Scientist: The target is the phage gp6-like head-tail connector protein from Alistipes indistinctus, possibly just one domain of it, and the binder is a nanobody. The site is awkward. Greasy helix surface lies beside acidic side chains, a strand offers its backbone, and a loop is rich in D and N. How does one small binder satisfy all of that?

Colleague: By matching each patch separately: carbon-rich side chains for the greasy surface, positive charge for the acids, hydrogen bonds for exposed backbone. Everything here, structures and binding effects alike, is computed, and only experiments could confirm it.

Scientist: These are the sequences, numbered along each chain as shown.

Target: MVTVARIETGDSKITIDEVKSYIHLIGNERDDELQVMLDAAIAAVEDYCNISLRPTTWKLSQDLATDNQKLFYPPVIEVVSINDYDGLQLQYKVLQDIVYIDTASSFICTYKTGEAEDANRYKAAVLAYTGLLFDGNDDNNSFNIVMSRYLPYRML

Starting nanobody: QVKLEESGGGLVQAGRSLRLSCAASEHFFLFKEMGWFRQAPGKERESVAVISRFDGSTSYADSVKGRFTISRDNAKKTLYLQMNSLKPEDTAVYYCAARGWGQLEFDSWGQGTQVTVSS

Computed backbone of the complex, before any changes:
Amino acid sequence: MVTVARIETGDSKITIDEVKSYIHLIGNERDDELQVMLDAAIAAVEDYCNISLRPTTWKLSQDLATDNQKLFYPPVIEVVSINDYDGLQLQYKVLQDIVYIDTASSFICTYKTGEAEDANRYKAAVLAYTGLLFDGNDDNNSFNIVMSRYLPYRML
Amino acid sequence: QVKLEESGGGLVQAGRSLRLSCAASEHFFLFKEMGWFRQAPGKERESVAVISRFDGSTSYADSVKGRFTISRDNAKKTLYLQMNSLKPEDTAVYYCAARGWGQLEFDSWGQGTQVTVSS
């Protein structure tokens, strides 16, 4: 089983001021609410495209002994550490978003990702989905409709 | 920290219906998927019904298709499982679960509610 979790997330370049401009909102009274929706929209687009839109530190756990592992949410900018489940540091090499372990093992990998190239392409989808959430239009198909309109060529 | 609390379980005769509810402490737009799981005595936990915001789909275990319906009310932060035509083999602890964005698996779980179906 492979799991991945965010340990630490830096600031996105997409701001609530940009969201406010997009939806024509004046004032600051709803900033906290809007920020939660924006953060959710960023995370949602990151999932849809398998990319990072902000500096993020990840913990990946691989329970099966293996000698390679694709890391999620590229671009990977640094592999901080790879340790087996006993805490022993493993020998590895990194090629783009794949780690290669010298000897097959189960392991925990801590790594960092940066902002994907072409961030402006993803920004439109983030802004549109945030606006939809702000308007209360969060039915089960809302995400897919927005992504299909703004990001028809995800990952593929 | 997201909290999920199930209710609506109990003892019911076969052929009858129950509706389970799951109250969440957070807005549903924080979750990629939400669902109901169950664990019968001596068995592994299994997926019962999952609703996915990601692709707009709803999926069911083969054993419950046509009898169970998952739904949600975003305003009330409540997930439902309508269970019709209950059978003794539906007897289990039922868990509400949610999967956040950026998670490869369900990462928030309720404490469970017992459903017992007598013949």

Colleague: In the starting model, CDR1 places F29 among the target's V36, M37, A40 and L133, while K32 forms a salt bridge with its D47. In CDR2, R53 pairs with the target's D138 and F54 lies against Y48 and F143. In CDR3, W101 covers A43 and A44, and L104 sits against V2, T3, V4 and F72.

Scientist: Start with S52 in CDR2 and Q103 in CDR3. Hypothetically, would S52->Y + Q103->S make this binder worse at binding the target or better?

Colleague: Better, by prediction, so both replacements are carried into the running best. The contacts don't explain why. S52 gives up a backbone hydrogen bond to the target's N140, and Y52 finds no steady partner. Residue 103 only grazes the target before and after. Elsewhere, F54 gains a backbone hydrogen bond to N144, but several contacts with N140 disappear. The two replacements can't be separated.

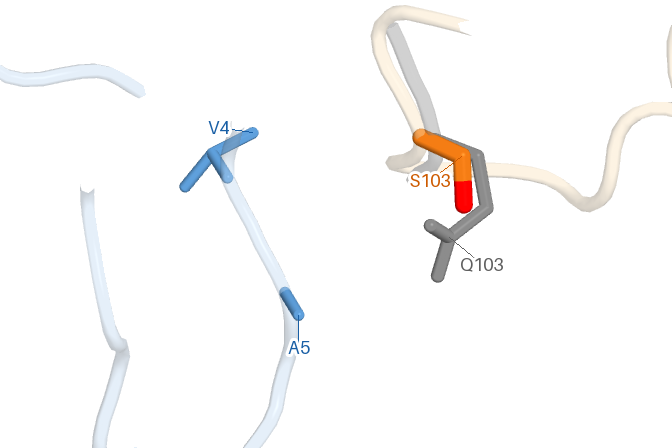
Close-up of Q103->S with the target's V4 and A5; the old side chain is gray, the new one orange and the target's residues blue. Each close-up shows one of several predicted models, with close polar atoms joined by dashes; the text goes by what most predictions agree on, which may be fewer bonds.

Scientist: Next, F54 in CDR2 and L104 in CDR3. Comment on whether F54->Y + L104->V favours or disfavours binding to the target.

Colleague: It disfavours binding, with a large predicted loss, and the running best stands. F54 rests on the target's Y48, F143 and N144. Y54 keeps the first two and the backbone bond to N144, but loses its side-chain contact there. L104 touches V2, T3, V4 and F72, whereas V104 keeps only T3. The shorter V probably can't cover that patch, though the pair doesn't show which replacement costs more.

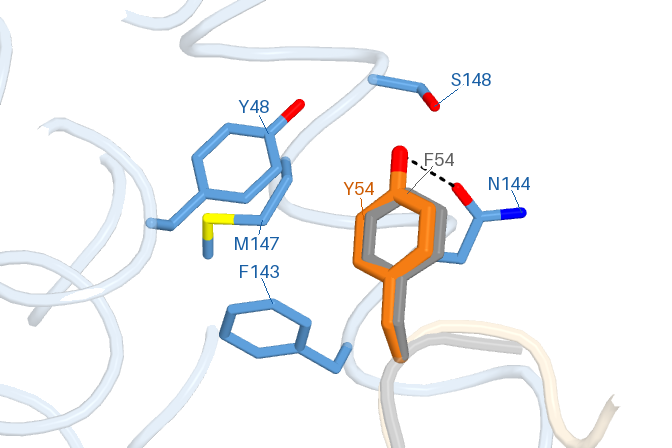
Close-up of F54->Y with the target's Y48, F143, N144, M147 and S148.

Scientist: Should I expect F29->Y + D55->N, one in CDR1 and one in CDR2, to boost binding?

Colleague: No, expect a steep decline; neither is kept. F29 sits among the target's V36, M37, A40 and L133. Y29 loses V36 and meets D138 instead. D55 leans on N144, but N55 only brushes N140, and F54 loses its bond to N144 as well. One likely factor is that Y brings a polar hydroxyl to a greasy patch, but the change at D55 may contribute too.

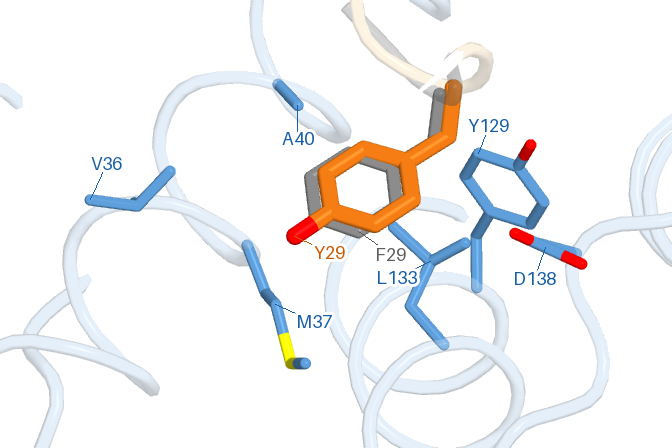
Close-up of F29->Y with the target's V36, M37, A40, Y129, L133 and D138.

Scientist: Now two neighbours in CDR3. Relative to the running best, would S103->Q + L104->Q be expected to raise or lower binding to the target?

Colleague: Lower it, most likely, and by a lot, so the running best is unchanged. Q103 touches the target as lightly as S103 does. Q104 still reaches T3 and V4 but loses V2 and F72. The plausible reason is polarity: Q is a poor substitute for L against greasy side chains.

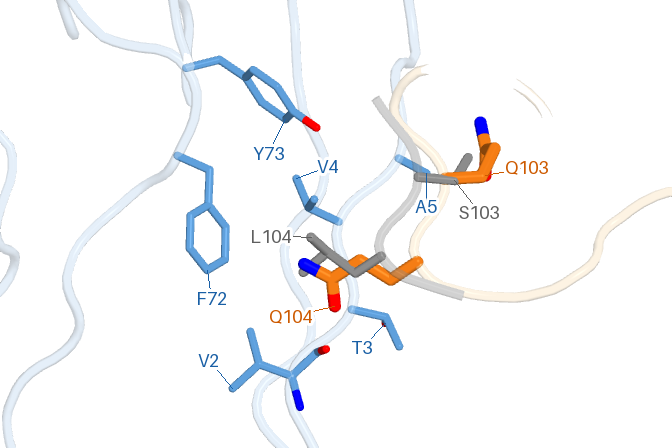
Close-up of S103->Q and L104->Q with the target's V2, T3, V4, A5, F72 and Y73.

Scientist: G102 in CDR3 has no side chain, and its backbone bonds to the target's D47 and Y73. Evaluate F29->A + G102->F: better binder, worse binder, or equivalent?

Colleague: Worse binder, by a wide predicted margin, so F29 and G102 both stay. The model doesn't settle on a reliable arrangement for this variant, so there are no new contacts to read. A29 would leave much of the space filled by F29 empty, which probably hurts, but F102 could be equally to blame.

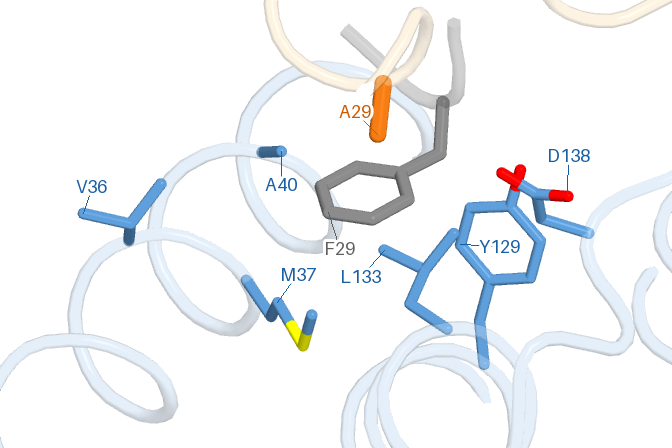
Close-up of F29->A with the target's V36, M37, A40, Y129, L133 and D138.

Scientist: L30, beside F29 in CDR1, only grazes the target's A40. Hypothetically, would L30->F + S103->P make this binder worse at binding the target or better?

Colleague: Much worse, by prediction, and neither is carried forward. Again the modelled placement is unreliable. Both original residues make only light contact, so lost contacts alone don't account for the size of the drop. P is rigid and may disturb the CDR3 loop, but that is a guess.

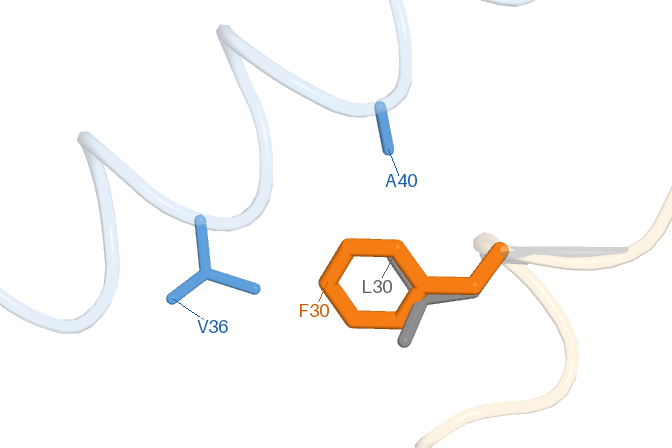
Close-up of L30->F, with the variant laid onto the earlier design's pose, and the target's V36 and A40.

Scientist: Comment on whether K32->P + E105->D, in CDR1 and CDR3, favours or disfavours binding to the target.

Colleague: It disfavours binding, strongly, and the running best holds. K32 forms a salt bridge with the target's D47, and E105 rests on T3. The variant has no dependable pose, but P32 carries no charge and so cannot form that salt bridge. That is a likely cause, with any share from D105 unknown.

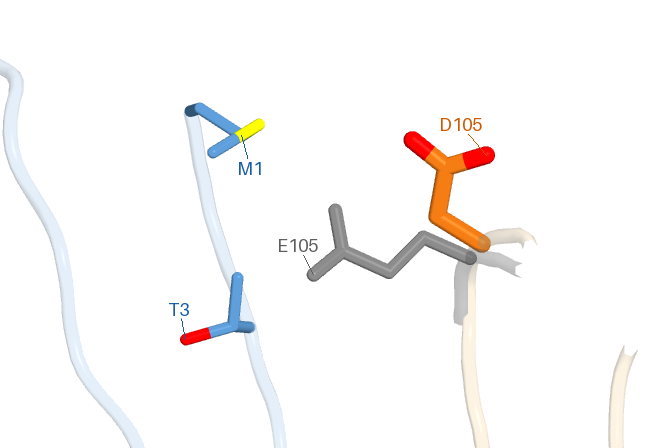
Close-up of E105->D with the target's M1 and T3.

Scientist: Back to the middle of CDR3, with a smaller step at G102. Should I expect G102->A + S103->Y to boost binding?

Colleague: No, expect a decline, a plain one rather than a collapse. The running best keeps G102 and S103. A102 holds the backbone bond to the target's D47 and gains contact with W58 and Y73, but its backbone bond to Y73 goes. Y103 still only skims the surface. The contacts show gains and losses, so they don't settle the cause.

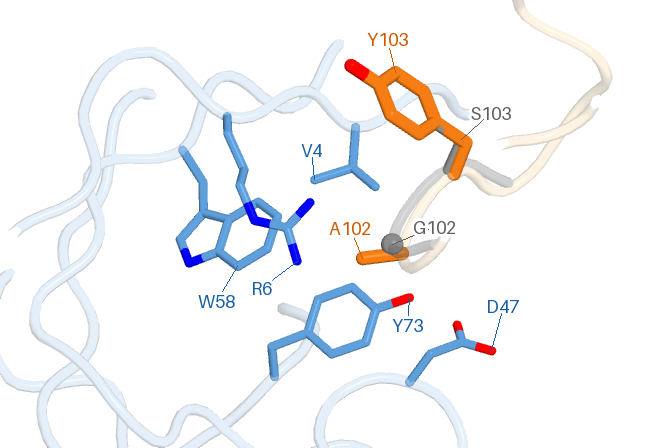
Close-up of G102->A and S103->Y with the target's V4, R6, D47, W58 and Y73.

Scientist: Relative to the running best, would S103->Y + L104->N be expected to raise or lower binding to the target?

Colleague: Lower it, most likely, again plainly, so neither is adopted. Y103 now rests on the target's A5. N104 makes side-chain hydrogen bonds to the backbone of V2 and V4, yet loses contact with F72 and with the side of V2. The new hydrogen bonds probably don't repay the lost greasy contact.

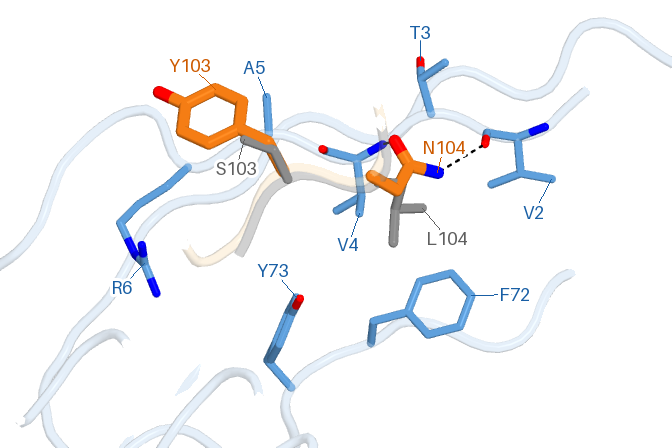
Close-up of S103->Y and L104->N with the target's V2, T3, V4, A5, R6, F72 and Y73.

Scientist: G100 in CDR3 has no steady contact with the target. Evaluate D55->N + G100->R: better binder, worse binder, or equivalent?

Colleague: Worse binder, with a large predicted loss; the running best remains. R100 finds no steady partner either. N55 trades D55's contact with the target's N144 for faint touches on N140 and N141. Losing N144 may matter, but the contacts don't show what R100 does to the loop.

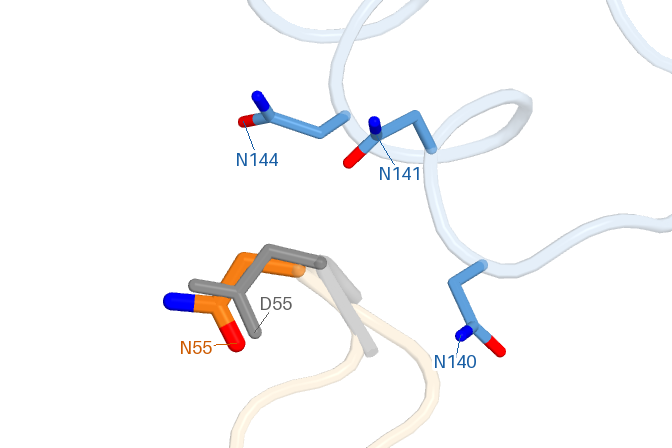
Close-up of D55->N with the target's N140, N141 and N144.

Scientist: What about reversing one charge and adding another? Hypothetically, would D55->K + G102->D make this binder worse at binding the target or better?

Colleague: Far worse, by prediction, and both are dropped. The model finds no trustworthy arrangement. G102 lies next to the target's D47, so D102 would put negative charge near negative charge, a likely penalty. K55 may add its own.

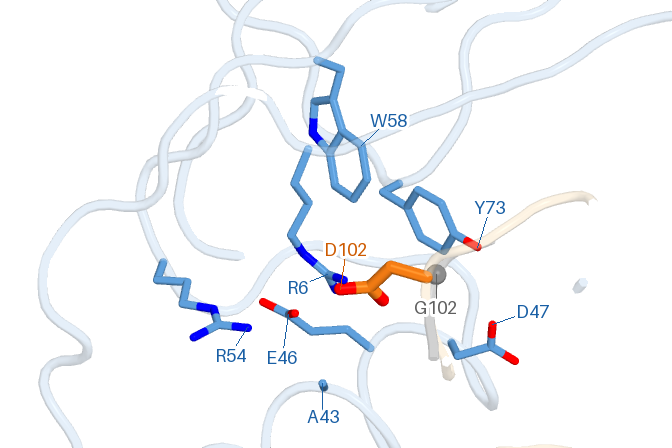
Close-up of G102->D, with the variant laid onto the earlier design's pose, and the target's R6, A43, E46, D47, R54, W58 and Y73.

Scientist: G56 in CDR2 bonds backbone to backbone with the target's N140. Comment on whether G56->L + L104->M favours or disfavours binding to the target.

Colleague: It disfavours binding, heavily, so G56 and L104 stay. M104 touches the same four target residues as L104: V2, T3, V4 and F72. L56 lies against N140 but loses the backbone bond. That loss is the clearest change and may explain the result, though M104 isn't cleared of blame.

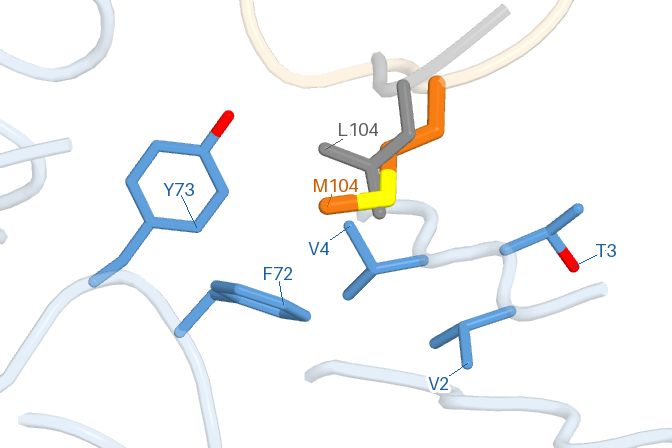
Close-up of L104->M with the target's V2, T3, V4, F72 and Y73.

Scientist: Should I expect G56->E + E105->Q to boost binding?

Colleague: No, expect a sharp decline; the running best stands. E56 also loses the backbone bond to the target's N140, F54 loses side-chain contact with N144, and N74, in the framework, drops its bond to D138's backbone. Q105 keeps T3 and adds a hydrogen bond to V4's backbone. The damage seems to gather around CDR2, perhaps because G56 has no side chain to accommodate.

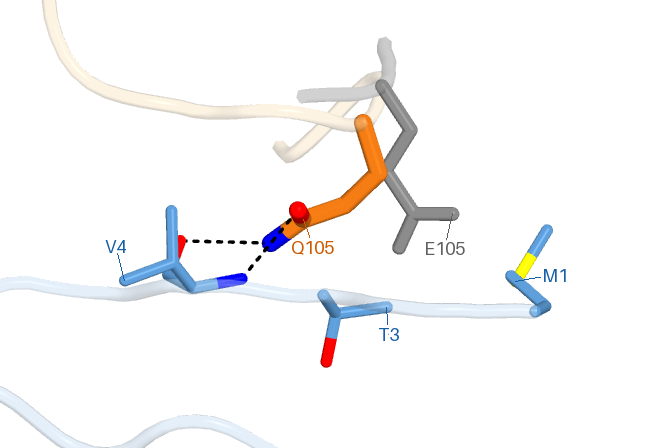
Close-up of E105->Q with the target's M1, T3 and V4.

Scientist: Now greasy side chains at two CDR3 positions. Relative to the running best, would G102->L + E105->I be expected to raise or lower binding to the target?

Colleague: Raise it, most likely, so both join S52->Y and Q103->S in the running best. L102 reaches the target's R6, A43, E46, D47, W58 and Y73, and keeps the backbone bond to D47, though the one to Y73 goes. I105 rests on T3, as E105 did. W101 loses a backbone bond to R6. The broad new contact of L102 is the likeliest reason, but I105 could share the credit.

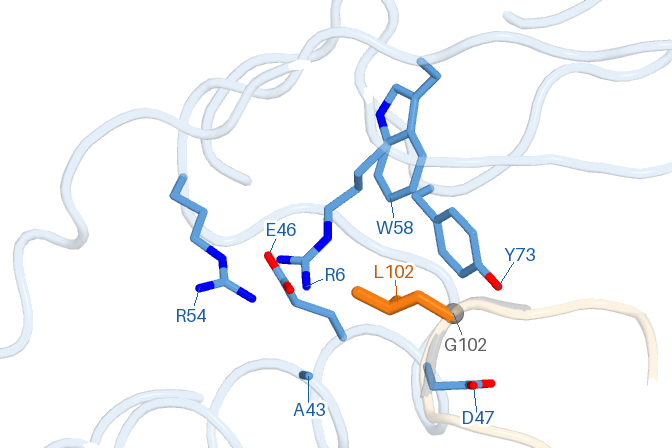
Close-up of G102->L with the target's R6, A43, E46, D47, R54, W58 and Y73.

Scientist: With that as the reference, evaluate D55->E + L104->G: better binder, worse binder, or equivalent?

Colleague: Worse binder, by a plain predicted margin, and neither is kept. E55 gains a salt bridge with the target's R154 and a backbone bond to N144. G104 keeps only a backbone bond to V4, losing L104's side-chain contact with V2, T3, V4 and F72. F54 also loses N144. The missing greasy contact probably outweighs the new salt bridge.

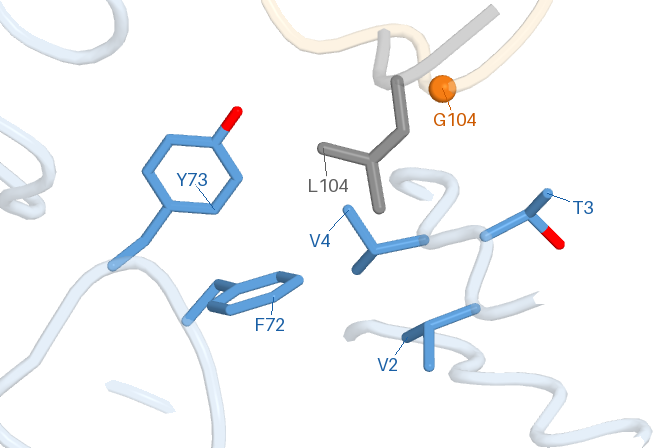
Close-up of L104->G with the target's V2, T3, V4, F72 and Y73.

Scientist: So which design finishes as the overall best?

Colleague: The start plus S52->Y, Q103->S, G102->L and E105->I. It is predicted to bind better than the start, with a confidently modelled interface.

Final nanobody: QVKLEESGGGLVQAGRSLRLSCAASEHFFLFKEMGWFRQAPGKERESVAVIYRFDGSTSYADSVKGRFTISRDNAKKTLYLQMNSLKPEDTAVYYCAARGWLSLIFDSWGQGTQVTVSS

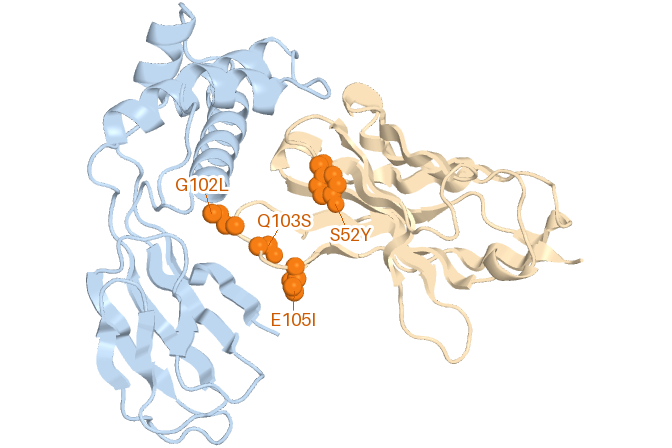
The whole final complex, with the target pale blue, the binder pale orange and the side chains that differ from the start as orange spheres.

Scientist: What does this target want from a binder, then?

Colleague: The predictions favor greasy anchors first. Keep F at 29 for the target's V36, M37, A40 and L133, since Y and A both sit in losing variants. Keep L at 104 for V2, T3, V4 and F72: V, Q, N, M and G all appear in losing pairs. F54 looks worth keeping too, though Y was tried there only alongside a change at L104.

Scientist: And the charged and backbone contacts?

Colleague: Keep positive charge at K32, facing the target's D47, and at R53, facing D138, though R53 was never varied. Keep G56, whose backbone meets N140; L and E both lose that bond. Leave D55 alone, as N, K and E all come in losing variants.

Scientist: That leaves the middle of CDR3.

Colleague: At 102, L does well where F, A and D do not, which suggests a mid-sized greasy side chain, and negative charge near D47 is best avoided. At 105, I is in a winning pair while D and Q are in losing ones. S at 103 and Y at 52 come with a gain the contacts don't explain. Every variant changes two positions at once, so each of these preferences is a lead to test singly, not a settled rule.